The target is a type 12 methyltransferase from Pseudomonadota, or possibly a single domain of that protein.

Target sequence: MLEPASSWIVKFAPLIKSQGLVLDLACGSGRHAKWLAQQGYQVHALDRDPTVTSSMQGIDGIRITTIDLETAEPPTFEYSYDGIIVSRYLHRPLLSTLASLLKPGGILIYETFMQGNERFGKPSNPDFLLMPDELLNIYSPLLKVLAFEQGEVLEPRPAMLQRICAQKVA

Starting design, a 72-residue minibinder: QYRTIRLSADVAARLRAEARRQFAARPDDRLVEVDLDGYTFALARQPGDPELKVQAFEGDRPVDVEGILRLD

Modelled complex:
Amino acid sequence: MLEPASSWIVKFAPLIKSQGLVLDLACGSGRHAKWLAQQGYQVHALDRDPTVTSSMQGIDGIRITTIDLETAEPPTFEYSYDGIIVSRYLHRPLLSTLASLLKPGGILIYETFMQGNERFGKPSNPDFLLMPDELLNIYSPLLKVLAFEQGEVLEPRPAMLQRICAQKVA
Amino acid sequence: QYRTIRLSADVAARLRAEARRQFAARPDDRLVEVDLDGYTFALARQPGDPELKVQAFEGDRPVDVEGILRLD
């Protein structure tokens, strides 16, 4: 069963330029890409595993690229985006690059696990857990922060999450 | 699949009035939140467009909204 789109993404996605180009980074089976396409966005969905992305084949408004984002050299990206979505994914070498991929006025929406999540289960490896304020600290010099939350959430299941919405001013 | 609600004329008028007040108080903001009738409405504007994009939530659960909401 496909998990529904995150409420954080659903709340802030309307700030993205209407019908704009949106990157869904490490998209998995596409719960956000499919929802965004249904809302009229043009979605560029990136994931390393073509077996999980195959369910998006042929959907109008979704272009799939199979790519490994965790190579020793950062990947090069061909496009700039009106919006960038990242959910349940953390690769620290890529964080500043994401800000550079936004068009002026573009919106970054990022939500993933943070320190403390190990008490609820996986992920528990510190390499996959944000430190307190980490997204705020990396993005506030680069983007205008519109919203930031961190801590324990209970729905849909208990987790420690950090989440941010930020805009490229110019 | 989310539950759908329709904006009645009364609900739309109340959302518009509150959105106008909040945006007037903070002219640079692009999104305001209004709690009404057990829902939280997130009302987003685009520069130069009087139509608001409307999302609604019952707790943390998204609810589909039918209807048009404009600031003007």
């Amino acid at each position: 069963m496909l998990e529904p789109a995150s409420s954080w993404i659903v709340k802030f996605a309307p700030l993205i330029k209407s019908q704009g180009l949106v990157l869904d980074l490490a998209c998995g089976s596409g719960r956000h890409a499919k929802w965004l396409a249904q809302q009229g966005y043009q979605v560029h969905a990136l994931d390393r595993d073509p077996t999980v992305t195959s369910s998006m084949q042929g959907i109008d408004g979704i272009r799939i690229t199979t790519i490994d984002l965790e190579t020793a050299e950062p990947p090069t990206f061909e496009y700039s985006y009106d919006g960038i979505i990242v959910s349940r994914y953390l690769h620290r070498p890529l964080l500043s690059t994401l800000a550079s991929l936004l068009k002026p006025g573009g919106i970054l929406i990022y939500e993933t696990f943070m320190q403390g999540n190990e008490r609820f289960g996986k992920p528990s490896n510190p390499d996959f857990l944000l430190m307190p304020d980490e997204l705020l600290n990396i993005y506030s010099p680069l983007l205008k922060v519109l919203a930031f939350e961190q801590g324990e959430v209970l729905e849909p299941r208990p987790a420690m999450l950090q989440r941010i919405c930020a805009q490229k001013v110019a | 699949q989310y539950r759908t609600i329709r904006l009645s004329a009364d609900v739309a008028a109340r959302l518009r009035a509150e959105a106008r007040r909040q945006f007037a108080a903070r002219p640079d903001d692009r999104l305001v939140e209004v709690d009404l009738d057990g829902y939280t409405f997130a009302l987003a504007r685009q520069p130069g467009d009087p139509e608001l994009k409307v999302q609604a939530f019952e707790g943390d659960r998204p609810v589909d909204v039918e209807g048009i909401l404009r600031l003007d």

The site centers on a helical stretch of the target that carries Ser7, Val10, Lys11, Phe12, Pro14 and Leu15. Beside it lie the helical residues Trp35, Gln38 and Gln39, the strand residue Gln167, and loops containing Pro4, Ala5 and Ile16. The binder faces this surface with its strands and their neighboring loops.

All structures and effects on binding described here are computed, not measured. Each mutant is made from the current lead and compared with it, beginning with the starting design.

What does leucine in place of Phe57, on the binder's fourth strand, do to binding?

Prediction: The mutation is predicted to improve binding. Phenylalanine lies against the target's Ser7, Val10 and Lys11, whereas leucine touches only the first two. The binder's Ala42 now meets Lys11 and its Gln55 reaches target Trp35, which suggests that the smaller side chain lets the sheet settle differently. There are apparent costs, as binder Gln46 loses its hydrogen bonds to the backbone of target Pro14 and Ile16, and binder Asp60 nears the like-charged target Glu155. The mutant becomes the current lead.

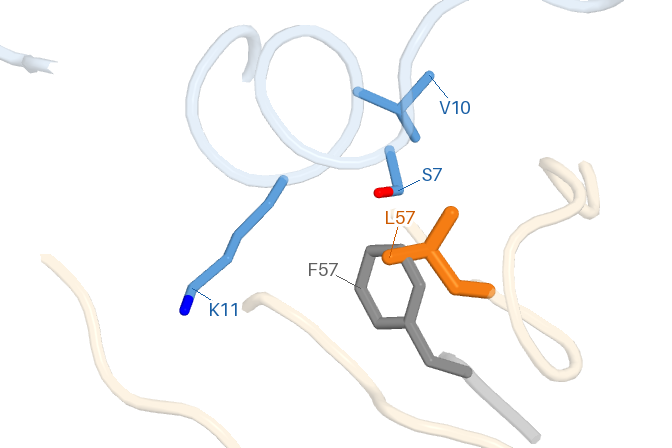
Leucine (orange) in place of Phe57 (gray), with the target's Ser7, Val10 and Lys11 in blue. Throughout, dashed lines are the polar contacts of just the one model drawn; some don't hold up in repeat predictions, and the text doesn't count them.

How does the binder fare with isoleucine in place of Lys53, on the same strand?

Prediction: This mutant is expected to be a much weaker binder and is set aside. Lysine rests on the target's Pro14 and hydrogen bonds to its Tyr41. The mutant cannot be placed reliably on the target, perhaps because a short, branched hydrocarbon offers neither lysine's reach nor its hydrogen bond donor.

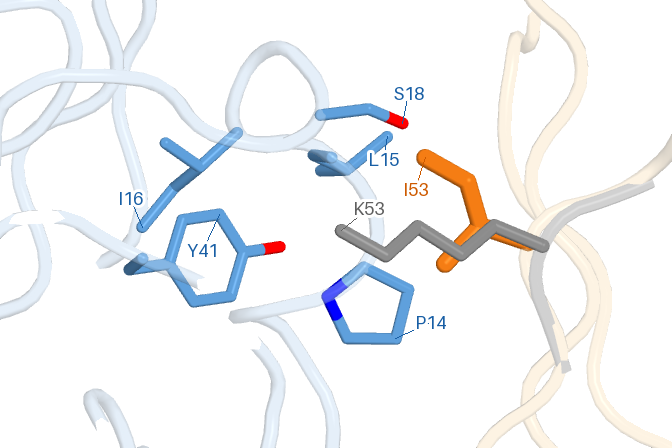
Isoleucine in place of Lys53, overlaid on the earlier pose, with target Pro14, Ile16 and Tyr41.

What follows from arginine in place of Thr40, on the binder's third strand?

Prediction: Predicted affinity increases, and Arg40 is carried forward. Neither side chain makes a lasting contact with the target, so the contacts do not explain the gain.

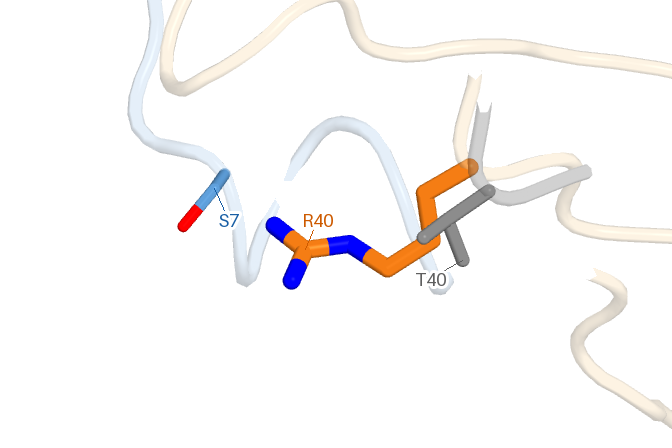
Arginine in place of Thr40, with target Ser7.

What is the effect of tryptophan in place of the binder's Lys53?

Prediction: The mutation is predicted to impair binding severely, so lysine stays. In the current lead it touches the target's Pro14 and hydrogen bonds to Tyr41 and to the backbone of Pro14 and Ile16. No dependable arrangement emerges with tryptophan. Together with the isoleucine result, this suggests that hydrophobic bulk cannot stand in for a flexible chain with a charged tip.

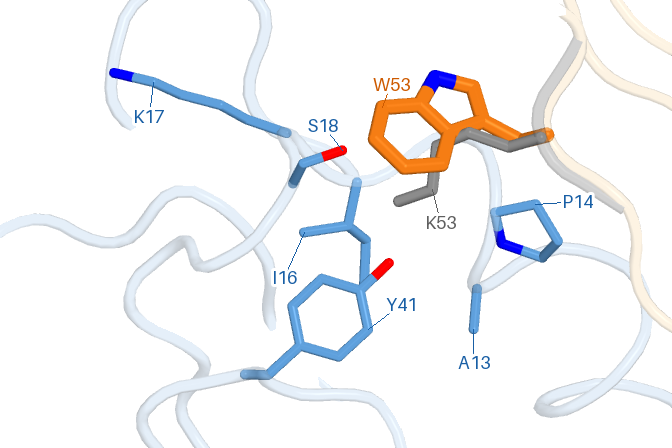
Tryptophan in place of Lys53, overlaid on the earlier pose, with target Pro14, Ile16 and Tyr41.

What happens with methionine in place of Tyr2, in the loop at the binder's amino terminus?

Prediction: Predicted affinity decreases sharply, and the mutation is dropped. Tyrosine lies against the target's Pro4 and Trp35 and hydrogen bonds to the backbone of Ala5. Methionine retains only Trp35, probably for want of a flat ring and a hydroxyl. Elsewhere, binder Gln55 leaves target Val10 and gains a hydrogen bond to Gln39, while binder Asp64 loses one to target Gln38.

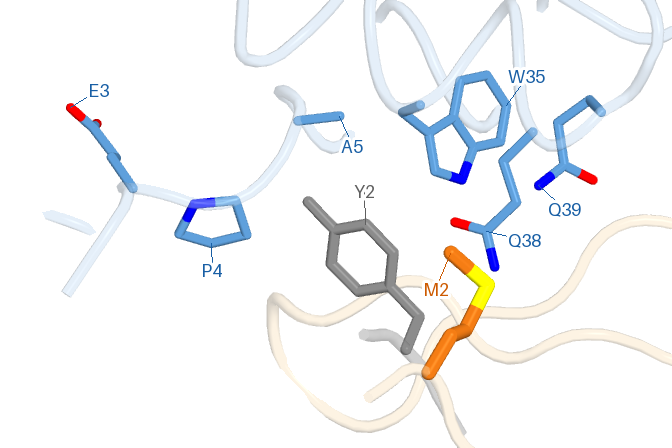
Methionine in place of Tyr2, with target Pro4, Ala5 and Trp35.

How does glycine in place of Ala24, in the binder's helix, affect binding?

Prediction: The mutation is predicted to be neutral. Neither residue holds a contact with the target, so the lost methyl group seems to matter little to the interface. The current lead keeps alanine.

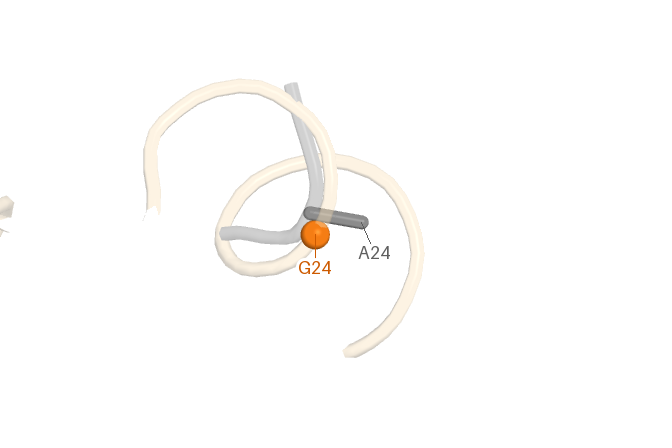
Glycine in place of the binder's Ala24.

What comes of glutamine in place of Arg30, in a binder loop?

Prediction: Glutamine is predicted to strengthen binding and joins the current lead. Arginine touches the target's Leu15 and hydrogen bonds to its Gln167. Glutamine preserves the hydrogen bond without the Leu15 contact in this model, and binder Pro62 parts from target Trp35. A shorter, neutral amide appears sufficient for Gln167, but these contacts do not account for the improvement.

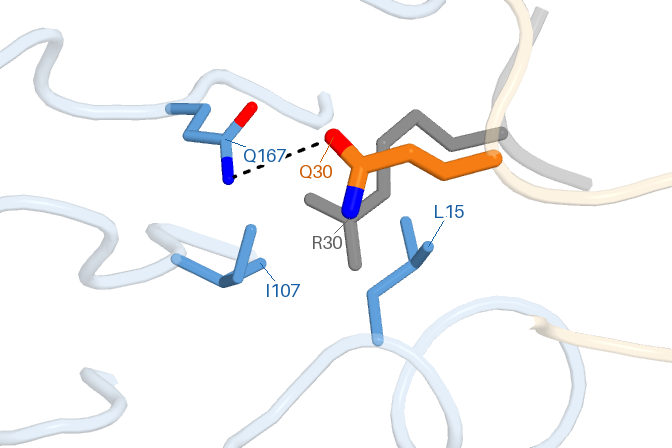
Glutamine in place of Arg30, with target Leu15, Ile107 and Gln167.

What does leucine in place of Ile5 do on the binder's first strand?

Prediction: Predicted affinity is essentially unchanged, and isoleucine is retained. The two hydrophobic side chains differ only in branching, and neither engages the target consistently.

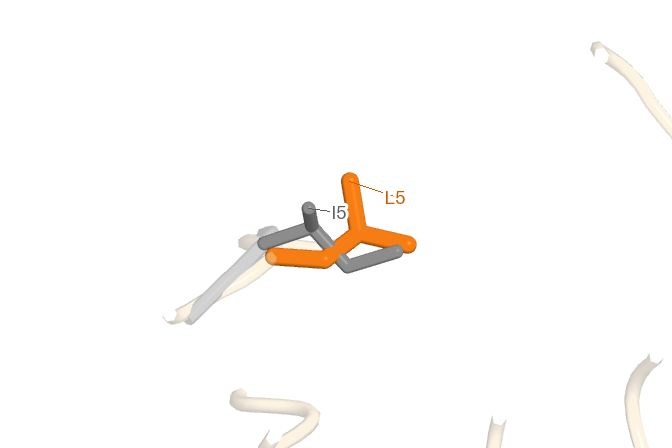
Leucine in place of the binder's Ile5.

How does serine in place of Pro62, on the binder's fifth strand, compare?

Prediction: The mutant is expected to be a weaker binder and is not kept. Proline touches the target's Val10. Serine does too, and it also contacts and hydrogen bonds to Trp35, although binder Tyr2 loses touch with target Pro4. The added hydrogen bond may be worth less than the backbone restraint that proline's ring supplies.

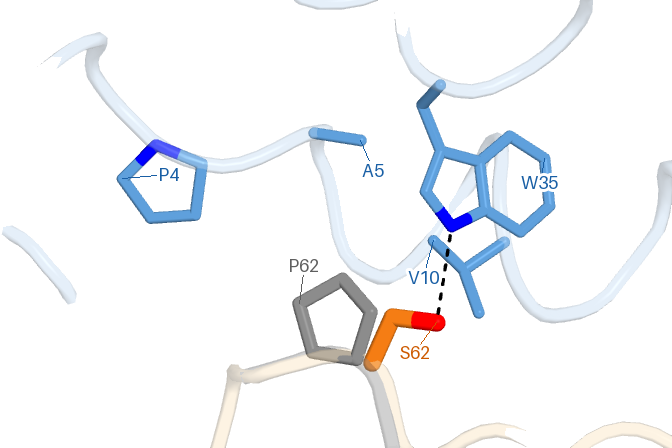
Serine in place of Pro62, with target Pro4, Val10 and Trp35.

What about glycine in place of the binder's Pro62?

Prediction: Glycine is predicted to be deleterious, so proline remains. With no side chain, it only grazes the target's Val10, on which proline rests. Like serine, it also frees the backbone, consistent with a preference for a compact, rigid residue here.

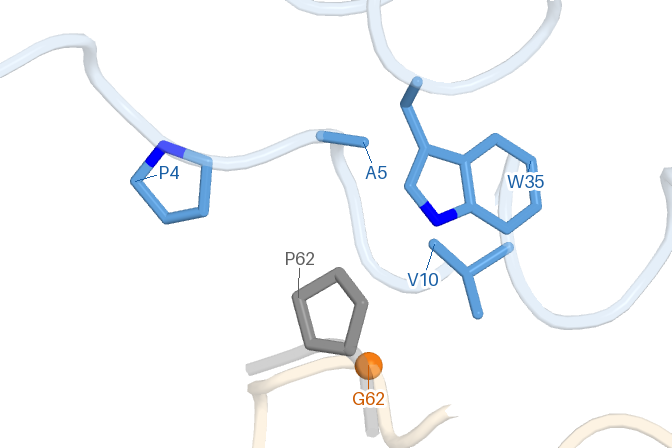
Glycine in place of Pro62, with target Ala5, Val10 and Trp35.

What results from valine in place of Glu33, on the binder's second strand?

Prediction: The mutation is predicted to weaken binding greatly and is discarded. Glutamate lies alongside the target's Lys11 and forms a salt bridge with it. The valine mutant has no trustworthy modelled position, plausibly because that lysine's positive charge loses its partner.

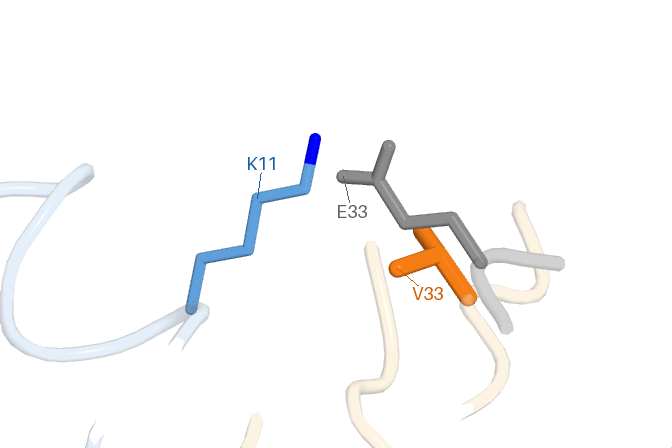
Valine in place of Glu33, with target Lys11.

How does binding respond to aspartate in place of Ala42, on the binder's third strand?

Prediction: Predicted affinity decreases steeply, and alanine stays. Its methyl group sits against the target's Lys11, whereas with aspartate the complex cannot be modelled with confidence. An acid near a lysine might look attractive, but this spot may be too tight for a larger group that is costly to strip of water.

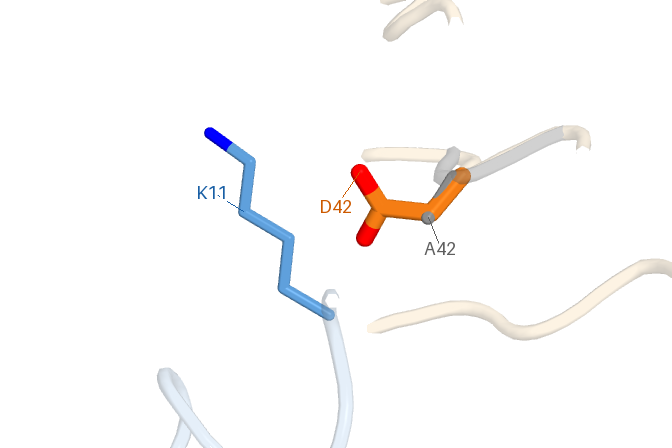
Aspartate in place of Ala42, with target Lys11.

What is the effect of histidine in place of Gln46, in a binder loop?

Prediction: Histidine is predicted to be beneficial and is carried forward. Glutamine hydrogen bonds to the backbone of the target's Leu15. Histidine bonds to the backbone of Pro14 instead and leans on Leu15, while binder Pro62 gains a contact with target Ala5. The ring may suit this position because it combines a polar nitrogen with a flat packing surface.

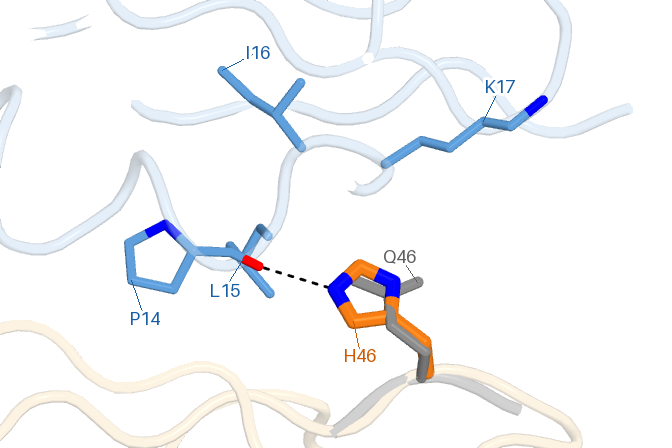
Histidine in place of Gln46, with target Pro14, Leu15 and Ile16.

What happens with methionine in place of Ala44, on the binder's third strand?

Prediction: This mutant is expected to be a far weaker binder, leaving the current lead unchanged. Alanine fits against the target's Pro14 and Leu15. No reliable placement is found with methionine, whose long side chain probably crowds these residues even though it shares their nonpolar character.

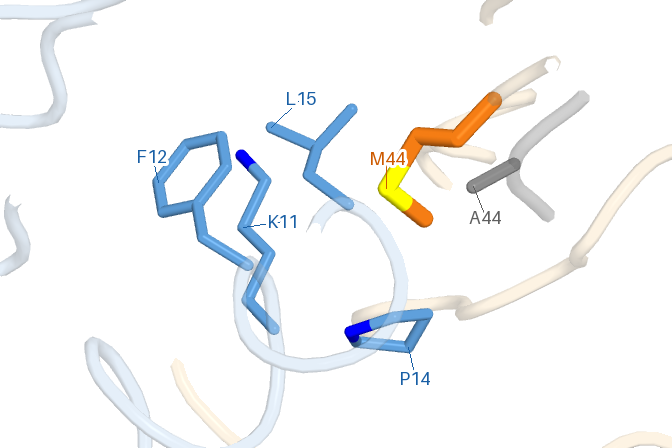
Methionine in place of Ala44, with target Lys11, Phe12, Pro14 and Leu15.

How does the binder fare with tryptophan in place of Pro62?

Prediction: Tryptophan is predicted to be strongly deleterious and is not adopted. Proline contacts the target's Ala5 and Val10, but tryptophan meets Lys11 and the binder shifts. Binder Tyr2 gives up target Pro4 and the Ala5 hydrogen bond for a contact with Gln38, and binder Leu31 leaves Lys11. The binder's His46 reaches target Lys17 and its Gln55 bonds to the Val10 backbone, yet these gains seem not to offset the displacement by the bulky ring.

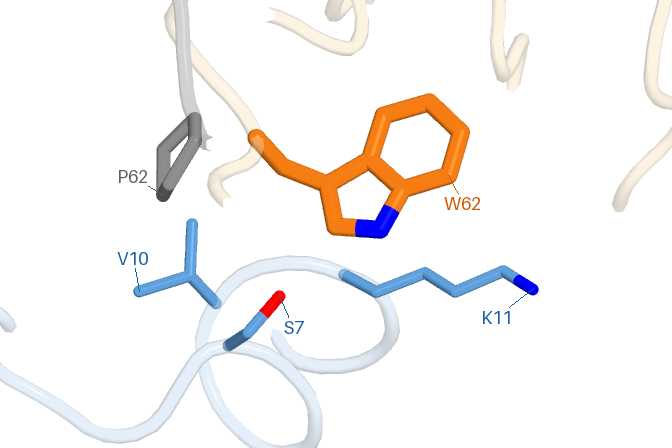
Tryptophan in place of Pro62, with the earlier binder overlaid on the new pose beside target Ser7, Val10 and Lys11.

What does tyrosine in place of the binder's Leu57 do?

Prediction: It is predicted to impair binding greatly, so leucine is kept. Leucine touches the target's Ser7 and Val10, while tyrosine touches Val10 and Lys11. Binder Asp60 gains a hydrogen bond to Ser7, but binder Pro62 leaves target Ala5 and binder Asp64 loses its bond to target Gln39. Both aromatic residues seen here reach Lys11 and fare worse than leucine, suggesting that a ring is too large for the best fit.

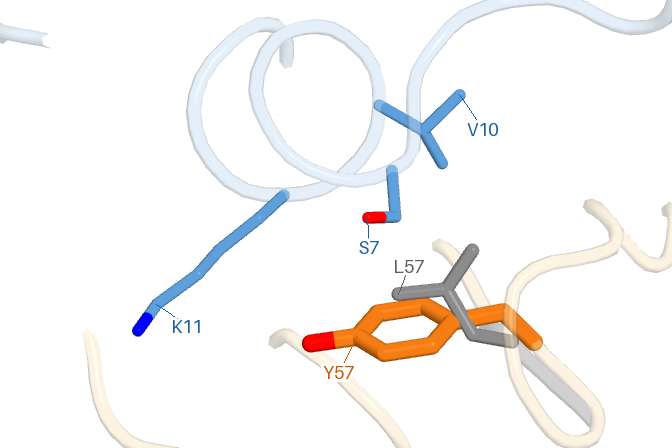
Tyrosine in place of Leu57, with target Ser7, Val10 and Lys11.

What follows from histidine in place of the binder's Tyr2?

Prediction: Predicted affinity decreases, and tyrosine stays. Histidine merely brushes the target's Gln38, losing tyrosine's contacts with Pro4 and Trp35 and its hydrogen bond to Ala5. Binder Pro62 also separates from Ala5. As with methionine, the likely shortfall is tyrosine's combination of a broad ring and a far-reaching hydroxyl.

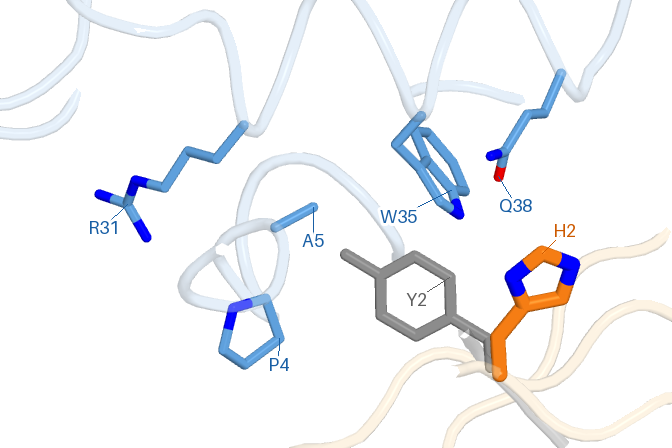
Histidine in place of Tyr2, with target Pro4, Ala5, Trp35 and Gln38.

How does methionine in place of the binder's His46 compare?

Prediction: Methionine is predicted to weaken binding and is set aside. It lacks histidine's hydrogen bond to the target's Pro14 and scarcely reaches Leu15, which supports a role for a polar group here. Binder Lys53 picks up bonds to the backbone of target Pro14 and Ile16. However, the binder's Gln30, Ala44 and Pro62 lose their respective links to target Gln167, Leu15 and Ala5.

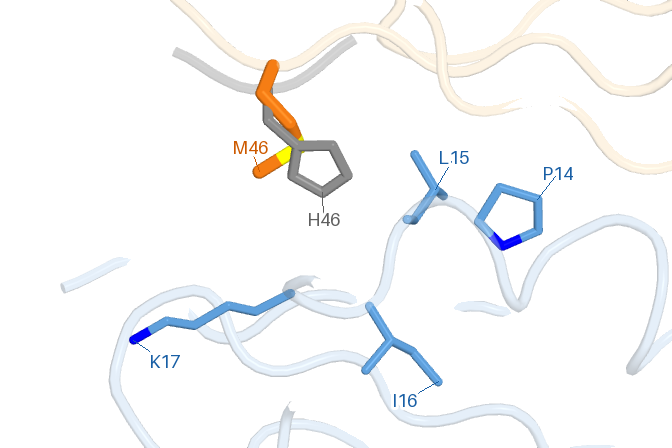
Methionine in place of His46, with target Pro14, Leu15 and Ile16.

The best design overall carries glutamine in place of Arg30, arginine in place of Thr40, histidine in place of Gln46 and leucine in place of Phe57. It is expected to be a much stronger binder than the starting design, and its interface is modelled with confidence.

Final sequence: QYRTIRLSADVAARLRAEARRQFAARPDDQLVEVDLDGYRFALARHPGDPELKVQALEGDRPVDVEGILRLD

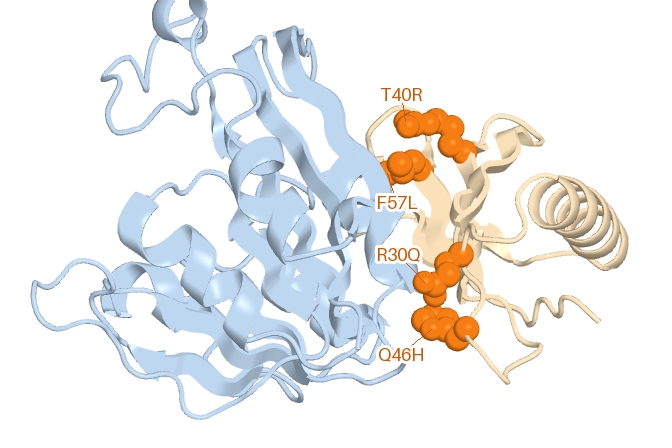
The whole final complex, with the target pale blue, the binder pale orange and the side chains that differ from the start as orange spheres.

Against this target, the predictions favor a sheet with compact nonpolar side chains facing the helix. The binder's Ala42 meets target Lys11, its Ala44 meets Pro14 and Leu15, its Leu57 meets Ser7 and Val10, and its rigid Pro62 meets Ala5 and Val10. Binder Leu31, Gln55 and Asp64 also make contacts, though no mutant tests them.

Around that center, the predictions favor polar groups with specific partners. These are the binder's acidic Glu33 for target Lys11, its Tyr2 for the Ala5 backbone with the ring against Pro4 and Trp35, its His46 for the Pro14 backbone, and its Gln30 for Gln167. Gln30 also touches target Leu15 in the final model. The binder's long, flexible Lys53 is preferred beside target Pro14, and its Arg40 is favored for reasons the contacts do not reveal.

The predictions argue against enlarging either interface alanine, putting aromatic bulk at binder position 57 or 62, loosening the backbone at Pro62, replacing Tyr2 with a smaller residue, or exchanging Glu33, His46 or Lys53 for a hydrophobic one.